The binder covers a largely hydrophobic surface of the flavin-dependent thymidylate synthase ThyX from Aquifex aeolicus, where strands and loops lie between helices and charged residues line the rim. Nothing here has been measured: structures and binding outcomes alike are computed.

Target sequence: AVKERIKEAFPTTYGVIQRRGEIEDEELYSLPYTKDKAYVKEKIETSSGWIGLVDKLELETDMDFYTFVVECPLFVARQWMRHRFGSYNEVSKRYVGKEFLEFYLPKYIRKQAEKNKQASVDEPISESEVFIKKIENLISKSVKLYEEIIEKGGAKELARGVLPQFMKTRFYWTVPRISLDNFITLRTHEGAQKEIREFAEAIKEMVGYRGTDKKNVI

Starting design, a helical minibinder of 89 residues: GAKDKKAIRKSVKEFAKAMKNGDRDKLVELFEQLDDLGFDDPDQQLVVVFIMAVGADKGKSVDEIADLVMEVLENGSKKMFLALAEAFQ

This is the structural model for those sequences.
């Protein structure tokens, strides 16, 4: 009864709260909006993936809750998942067939920023085309090796280790407004990596921003 | 420790009060302090914030909200569902 009431009000958040032992990866992956996108209320594409609004609980106290589905490169997800006070439920593509392996291929290699080692300038290095082709080739070789290991009876859990961080992943993100506003504050900052900044701008467009001008840039 | 529990309950009551008052600046300050406490279970963190927000929205007292939150913090996942259901009522 309690379980059903929560599931009815927040189906995606229910899955997060229930803990993954009661929801198999395949079941989560096949949730209506991950395949067919018919249930995604609002969706924005970025240069490296996309984000969809799945569910929203509006409260009179202005502490709304949001559930998003996100598809982004692994290296973006790792930055994203450092944000606390939200729950992440990652769809494991590592256990699906190769037709579900998708990769981000940047259009160019951005220059390193001079004064912030973790930032870039949105301007290509002169060797960009050469490196993008090398990255594309590396991705291709990585997928071939992954397939070869599996064909020879290797464990999928080990074989997935050869796939690069350009591989896309997909996760559900349930987050309260205050944490969401903090994410937007930090990730729309000029020092944030362009790929994650694009997602932060998309979220701001979808559900607005209620944070303060002043923020903690830790 | 008992001191840690008392300090945590005090923080939860301050959160609940700020939620009820709609004091966003105070919520940001308190949220950063709660983050510094190093919660080990992200589902627990989310449930605690959810209970406070929904409880405040449903008109529960600061003490009622604190009781629900402390029960989750002390008793883990089984109490999470019960506390959530209570907060929705």
């Amino acid at each position: 009864a309690v379980k059903e009431r929560i599931k009815e009000a927040f189906p995606t958040t229910y899955g997060v709260i229930q803990r993954r032992g009661e929801i198999e990866d395949e079941e989560l992956y096949s949730l209506p909006y991950t395949k067919d996108k018919a249930y995604v209320k609002e969706k924005i594409e970025t240069s490296s993936g996309w984000i969809g609004l799945v569910d929203k609980l509006e409260l009179e106290t202005d502490m709304d809750f949001y559930t998003f589905v996100v598809e982004c490169p692994l290296f973006v997800a790792r930055q994203w998942m450092r944000h606390r006070f939200g729950s992440y439920n990652e769809v494991s593509k590592r256990y699906v067939g190769k037709e579900f392996l998708e990769f981000y291929l940047p259009k160019y290699i951005r220059k390193q920023a001079e004064k912030n080692k973790q930032a870039s300038v949105d301007e290509p290095i002169s060797e960009s085309e050469v490196f993008i082709k090398k990255i594309e080739n590396l991705i291709s070789k990585s997928v071939k090796l992954y397939e070869e290991i599996i064909e020879k009876g290797g464990a999928k859990e080990l074989a997935r280790g050869v796939l690069p961080q350009f591989m896309k992943t997909r996760f559900y993100w349930t987050v309260p407004r205050i944490s969401l506003d903090n994410f937007i504050t930090l990730r729309t900052h000029e020092g944030a990596q362009k790929e994650i900044r694009e997602f932060a701008e998309a979220i701001k467009e979808m559900v607005g921003y209620r944070g303060t001008d002043k923020k903690n840039v830790i | 420790g008992a001191k840690d529990k008392k300090a945590i309950r005090k923080s939860v009551k301050e959160f609940a009060k700020a939620m009820k008052n709609g004091d966003r600046d105070k919520l940001v300050e308190l949220f950063e302090q709660l983050d510094d406490l190093g919660f080990d279970d992200p589902d627990q963190q989310l449930v605690v914030v959810f209970i406070m927000a929904v409880g405040a929205d449903k008109g529960k007292s600061v003490d009622e909200i604190a009781d629900l939150v402390m029960e989750v913090l002390e008793n883990g996942s089984k109490k999470m569902f019960l506390a959530l259901a209570e907060a929705f009522q």

Each design is compared with the baseline, the best design so far. All replacements are in the binder, and target residues are identified as such.

Problem. R24 forms salt bridges with target D62 and D181, while F50 rests against target F10, L57 and F65. After R24K and F50M, is the binder predicted to attach better?

Solution. Yes, far better, and this becomes the baseline. K24 only grazes target R210, and M50 keeps target F10 and F65. Flexible methionine may fit this patch better than a rigid ring, though neither replacement is tested alone.

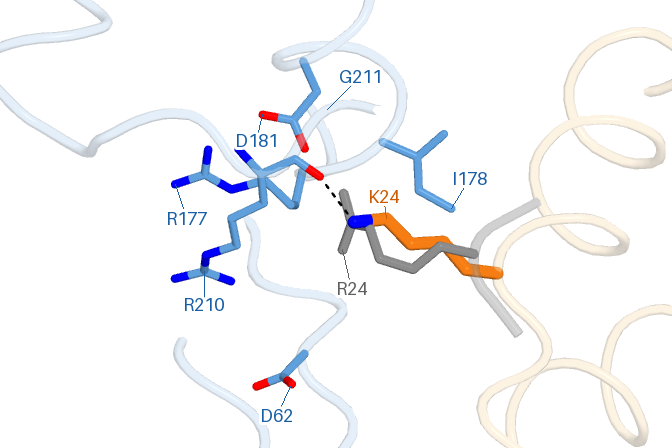
R24K near target D62, D181 and R210, with the old side chain gray, the new orange and the target's residues blue. Only one of the repeated predictions is pictured each time, with dashes for its possible hydrogen bonds; the text goes by what most predictions agree on, which may be fewer bonds.

Problem. L46 touches target F65, S87 and T174, D57 hydrogen-bonds to the backbone of target E60 and T61, and F88 meets target A9 and F10. With L46I, D57K and F88M, would you expect a stronger or weaker binder?

Solution. Neither; predicted binding is comparable, so the baseline stays. I46 adds target F85 and P176, K57 bonds to the backbone of target L59, and M88 retains target F10. Gains and losses may cancel.

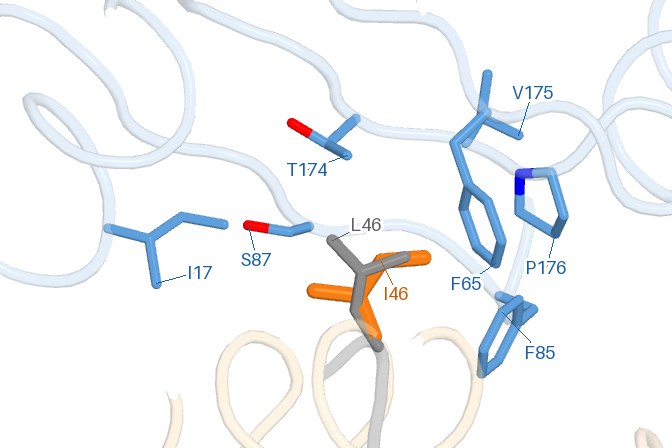
L46I among target F65, F85 and P176.

Problem. K24 grazes target R210, and L46 lies against target F65, S87 and T174. How do K24Y and L46W look for binding?

Solution. Poor; predicted binding deteriorates sharply, and both are dropped. No reliable pose emerges, so contacts cannot explain the result. Tryptophan may be too bulky against the strands, but tyrosine could also contribute.

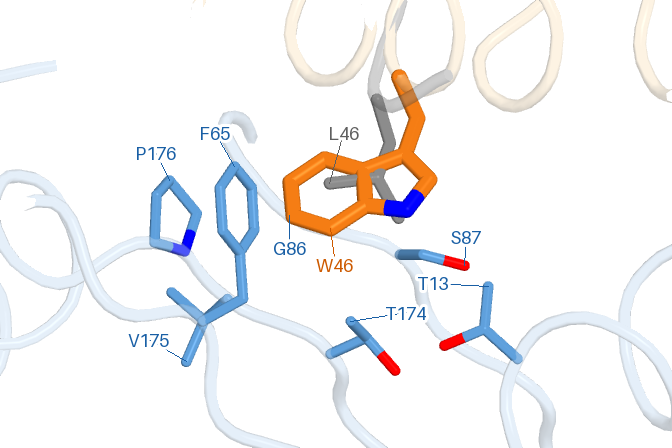
L46W with target F65, S87 and T174.

Problem. L84 lightly brushes target I6 and F10. Is the L84Q design predicted to bind worse than the baseline?

Solution. Yes, worse, so leucine stays. The binder shifts, Q84 meets target R94, and M50 loses target F10. A modest nonpolar side chain here probably helps seat the binder despite its light contact.

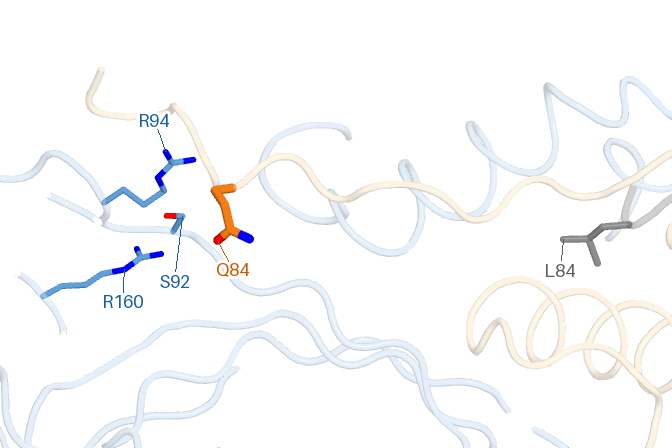
L84Q near target R94, with the old binder laid onto the new pose.

Problem. Q45 leans on target F85. After Q45I, should the binder attach better?

Solution. No, modelled binding is about as before, and glutamine stays. I45 touches the same target ring, suggesting that extra hydrophobicity buys little here.

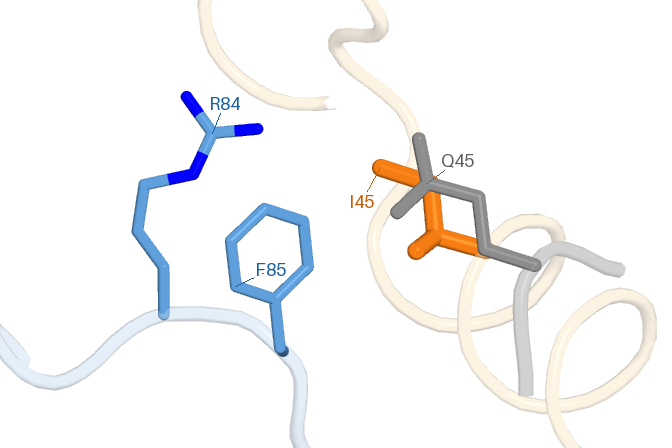
Q45I beside target R84 and F85.

Problem. Q45 contacts target F85, D57 bonds to the backbone of target E60 and T61, and A85 meets target V2 and I6. Would Q45W, D57H and A85R make a stronger or weaker binder?

Solution. Weaker, by prediction, and none is kept. The pose shifts: W45 adds target P176, but L34 and V49 lose target F85, and H57 lacks the backbone bonds. Crowding by any of the larger side chains is plausible.

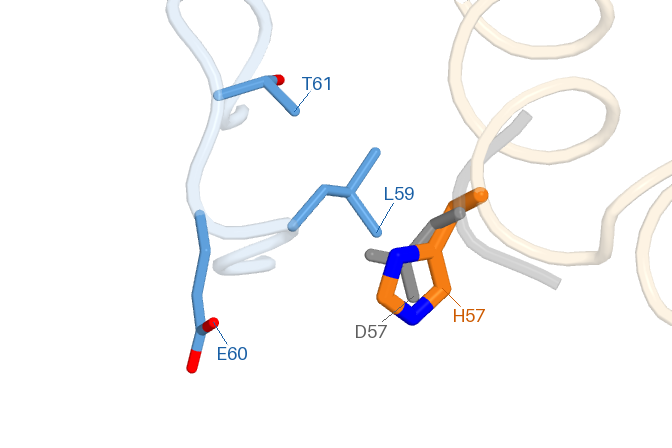
D57H beside target L59, E60 and T61.

Problem. F31 nestles among target M63, F85, P176 and I178, while D43 pairs with target R20 and hydrogen-bonds to target S87. What is the outlook for F31S with D43E?

Solution. Poor; computed binding falls steeply, and the baseline stands. S31 retains only target I178, whereas E43 keeps both polar partners. Lost hydrophobic packing at binder position 31 seems the likelier cause, although it is not isolated.

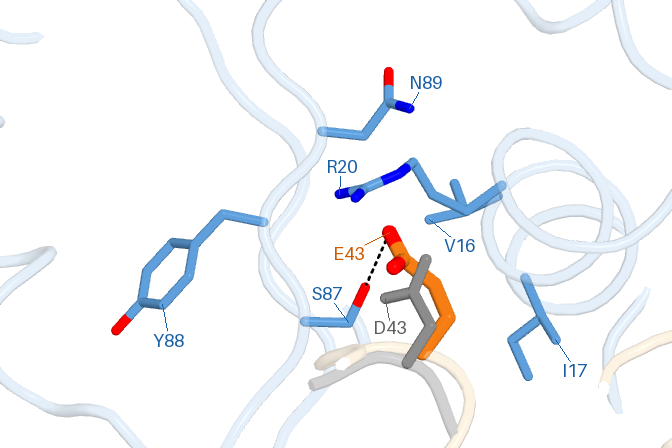
D43E near target I17, R20 and S87.

Problem. K24 skims target R210, L46 touches target F65, S87 and T174, and L82 has no lasting target contact. Is the design with K24R, L46I and L82D worse at binding than the baseline?

Solution. No, it is predicted to be slightly better, and all three carry forward. R24 regains the salt bridge to target D181, I46 contacts target F65, F85, V175 and P176, and D82 has no steady partner. Charge pairing or isoleucine's branched shape may help, but credit cannot be assigned.

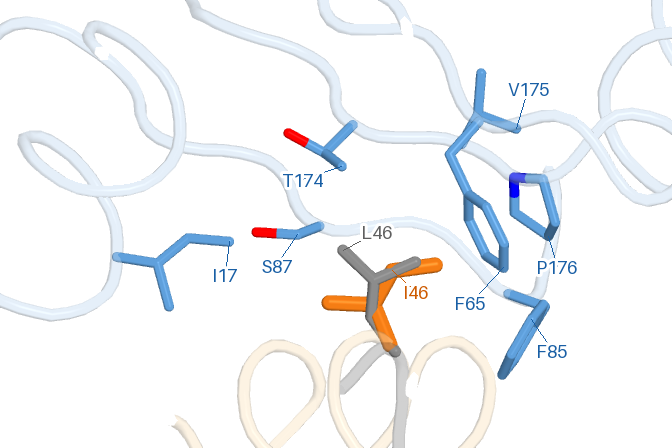
L46I against target F65, F85, V175 and P176.

Problem. D43 engages target I17, R20 and S87, V54 touches target L59, and L84 touches target I6. After D43E, V54Y and L84Y, does the binder attach better?

Solution. No, it is predicted to attach far less well, and all are discarded. Without a dependable pose, the cause is uncertain. The tyrosines may crowd the interface, and D43E has now appeared in two steep declines.

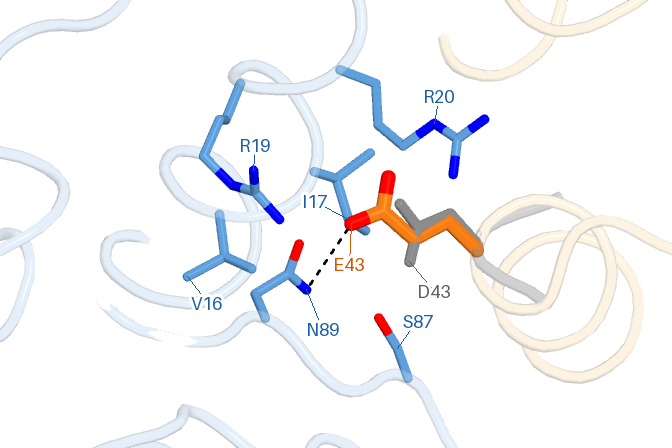
D43E with target R20, S87 and N89.

Problem. M80 just reaches target I17 and Q18, and L84 rests on target I6. Would you call the design with M80H and L84W stronger or weaker?

Solution. Weaker in the model, so neither stays. H80 remains peripheral, while W84 spreads over target I6, F10, T13, Y14 and I17. D43 and F81 both lose target I17, so the large ring may gain contacts at their expense.

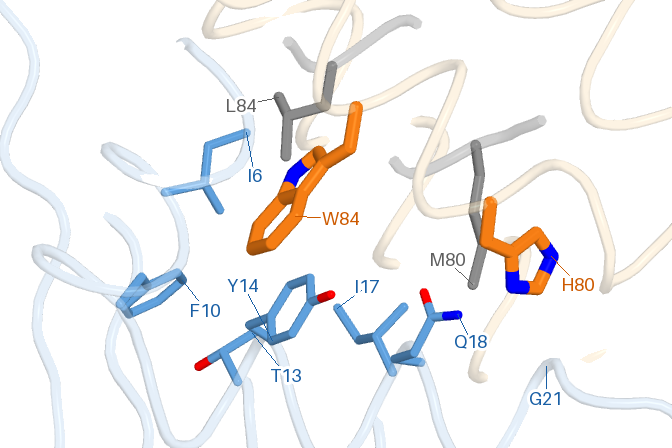
L84W and M80H along target I6, F10, Y14 and I17.

Problem. V49 sits against target F65 and F85. How does V49L look for binding?

Solution. Promising: predicted binding improves, and leucine joins the baseline. L49 contacts target M63 and F65, while R24 gains a salt bridge to target D62 and D43 a hydrogen bond to target N89. The longer side chain probably fills this hydrophobic patch better.

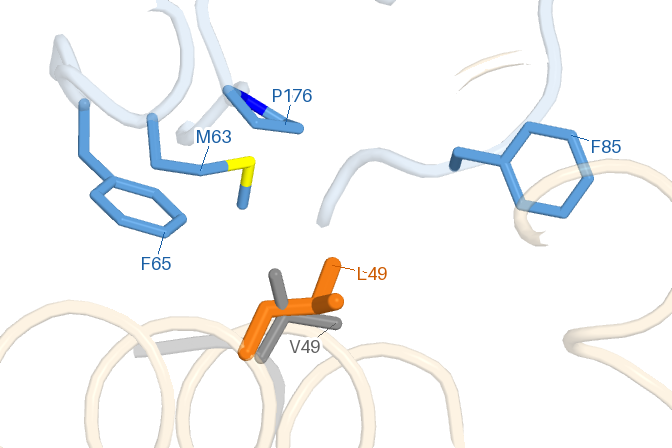
V49L among target M63, F65 and F85.

Problem. F31 touches target M63, F85, P176, I178 and I218. Does the F31M design bind worse than the baseline?

Solution. No, their predictions are comparable, and the baseline is unchanged. M31 keeps all those partners except target P176, suggesting that nonpolar bulk matters more than aromaticity.

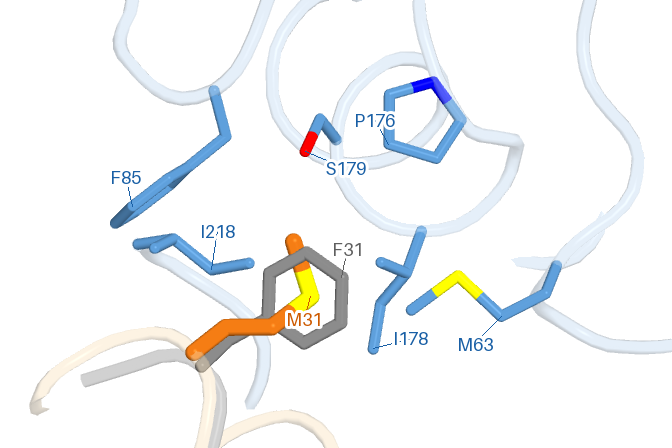
F31M among target M63, F85, P176 and I178.

Problem. R24 pairs with target D62 and D181, D82 now pairs with target K3, and F88 covers target I6 and F10. After R24N, D82Q and F88E, is attachment better?

Solution. No, modelled attachment is weaker, and none is retained. In a shifted pose, N24 meets target K214, Q82 meets target I17, and E88 hardly reaches target K7. Losing salt bridges and putting a charge at a hydrophobic contact could each hurt.

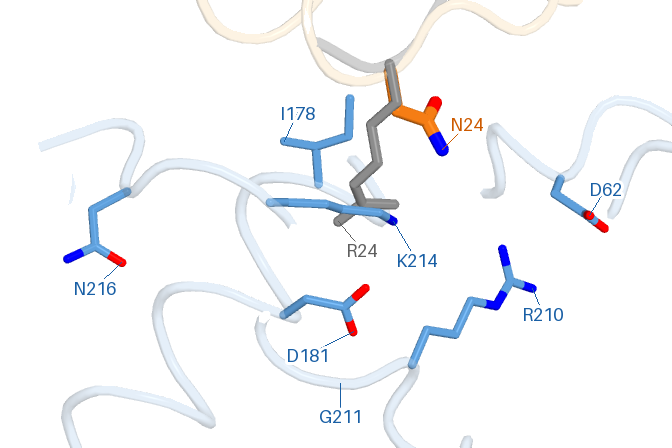
R24N near target D62, D181 and K214.

Problem. F31 occupies the patch around target M63, F85 and I178, and E32 brushes target R84. Would F31Y and E32K give a stronger or weaker binder?

Solution. Neither; computed binding is similar, and the baseline holds. Y31 keeps most partners but loses target M63, while K32 grazes target V217. The patch seems to tolerate another large ring, and the charge reversal sits at its edge.

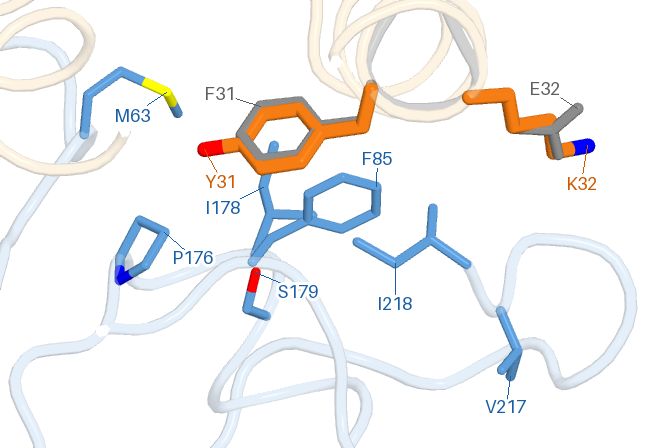
F31Y and E32K near target F85, I178 and V217.

Problem. F31 lies among target M63, F85, P176, I178 and I218, while D43 touches target I17 and hydrogen-bonds to target S87 and N89. How do F31M and D43N look together?

Solution. Mildly promising: predicted binding improves slightly, and both are kept. M31 holds target M63, F85 and I178, and N43 preserves aspartate's contacts. Since F31M alone changes little, D43N probably supplies the gain, at least alongside methionine, though its contacts do not show why.

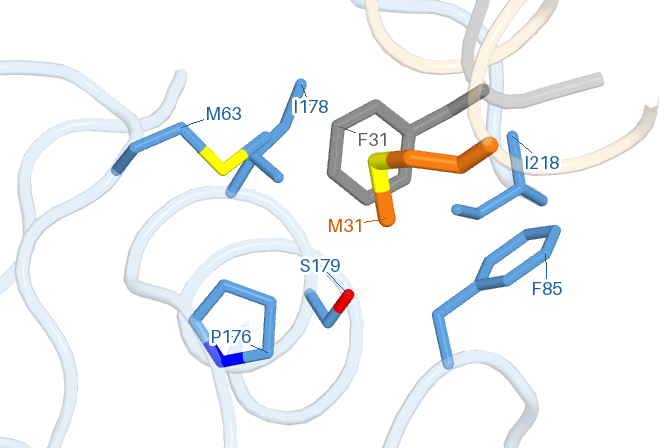
F31M beside target M63, F85 and I178.

This last design is the best overall and is predicted to bind far better than the start. It carries F31M, D43N, L46I, V49L, F50M and L82D: GAKDKKAIRKSVKEFAKAMKNGDRDKLVELMEQLDDLGFDDPNQQIVVLMIMAVGADKGKSVDEIADLVMEVLENGSKKMFDALAEAFQ

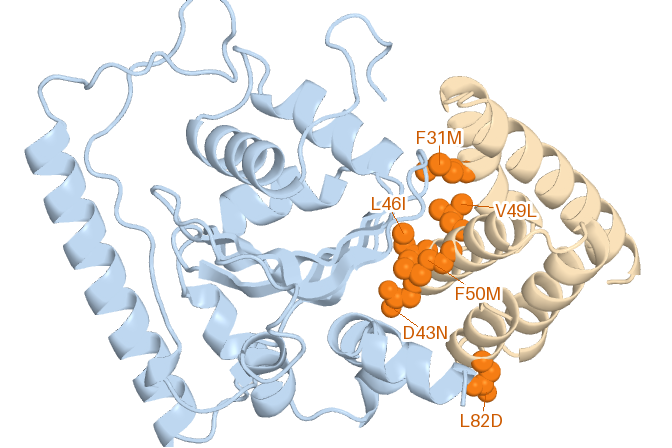
The final complex, with the target pale blue, the binder pale orange and side chains that differ from the start as orange spheres.

The predictions favor medium-sized hydrophobic side chains at the heart of the interface: binder I46, L49 and M50 over the strands around target F65, and methionine or an aromatic ring at binder position 31 against target F85 and I178. Binder F81, A85 and F88 extend this nonpolar face along the target's N-terminal helices. Around it, they favor a short hydrogen-bonding residue at binder position 43, facing target S87 and N89, and a positive one at 24, near target D62 and D181.

They disfavor glutamine at binder position 84. On the weaker evidence of combined replacements, they also discourage large rings at binder positions 46, 54 and 84, serine at 31, and glutamate at 43 or 88.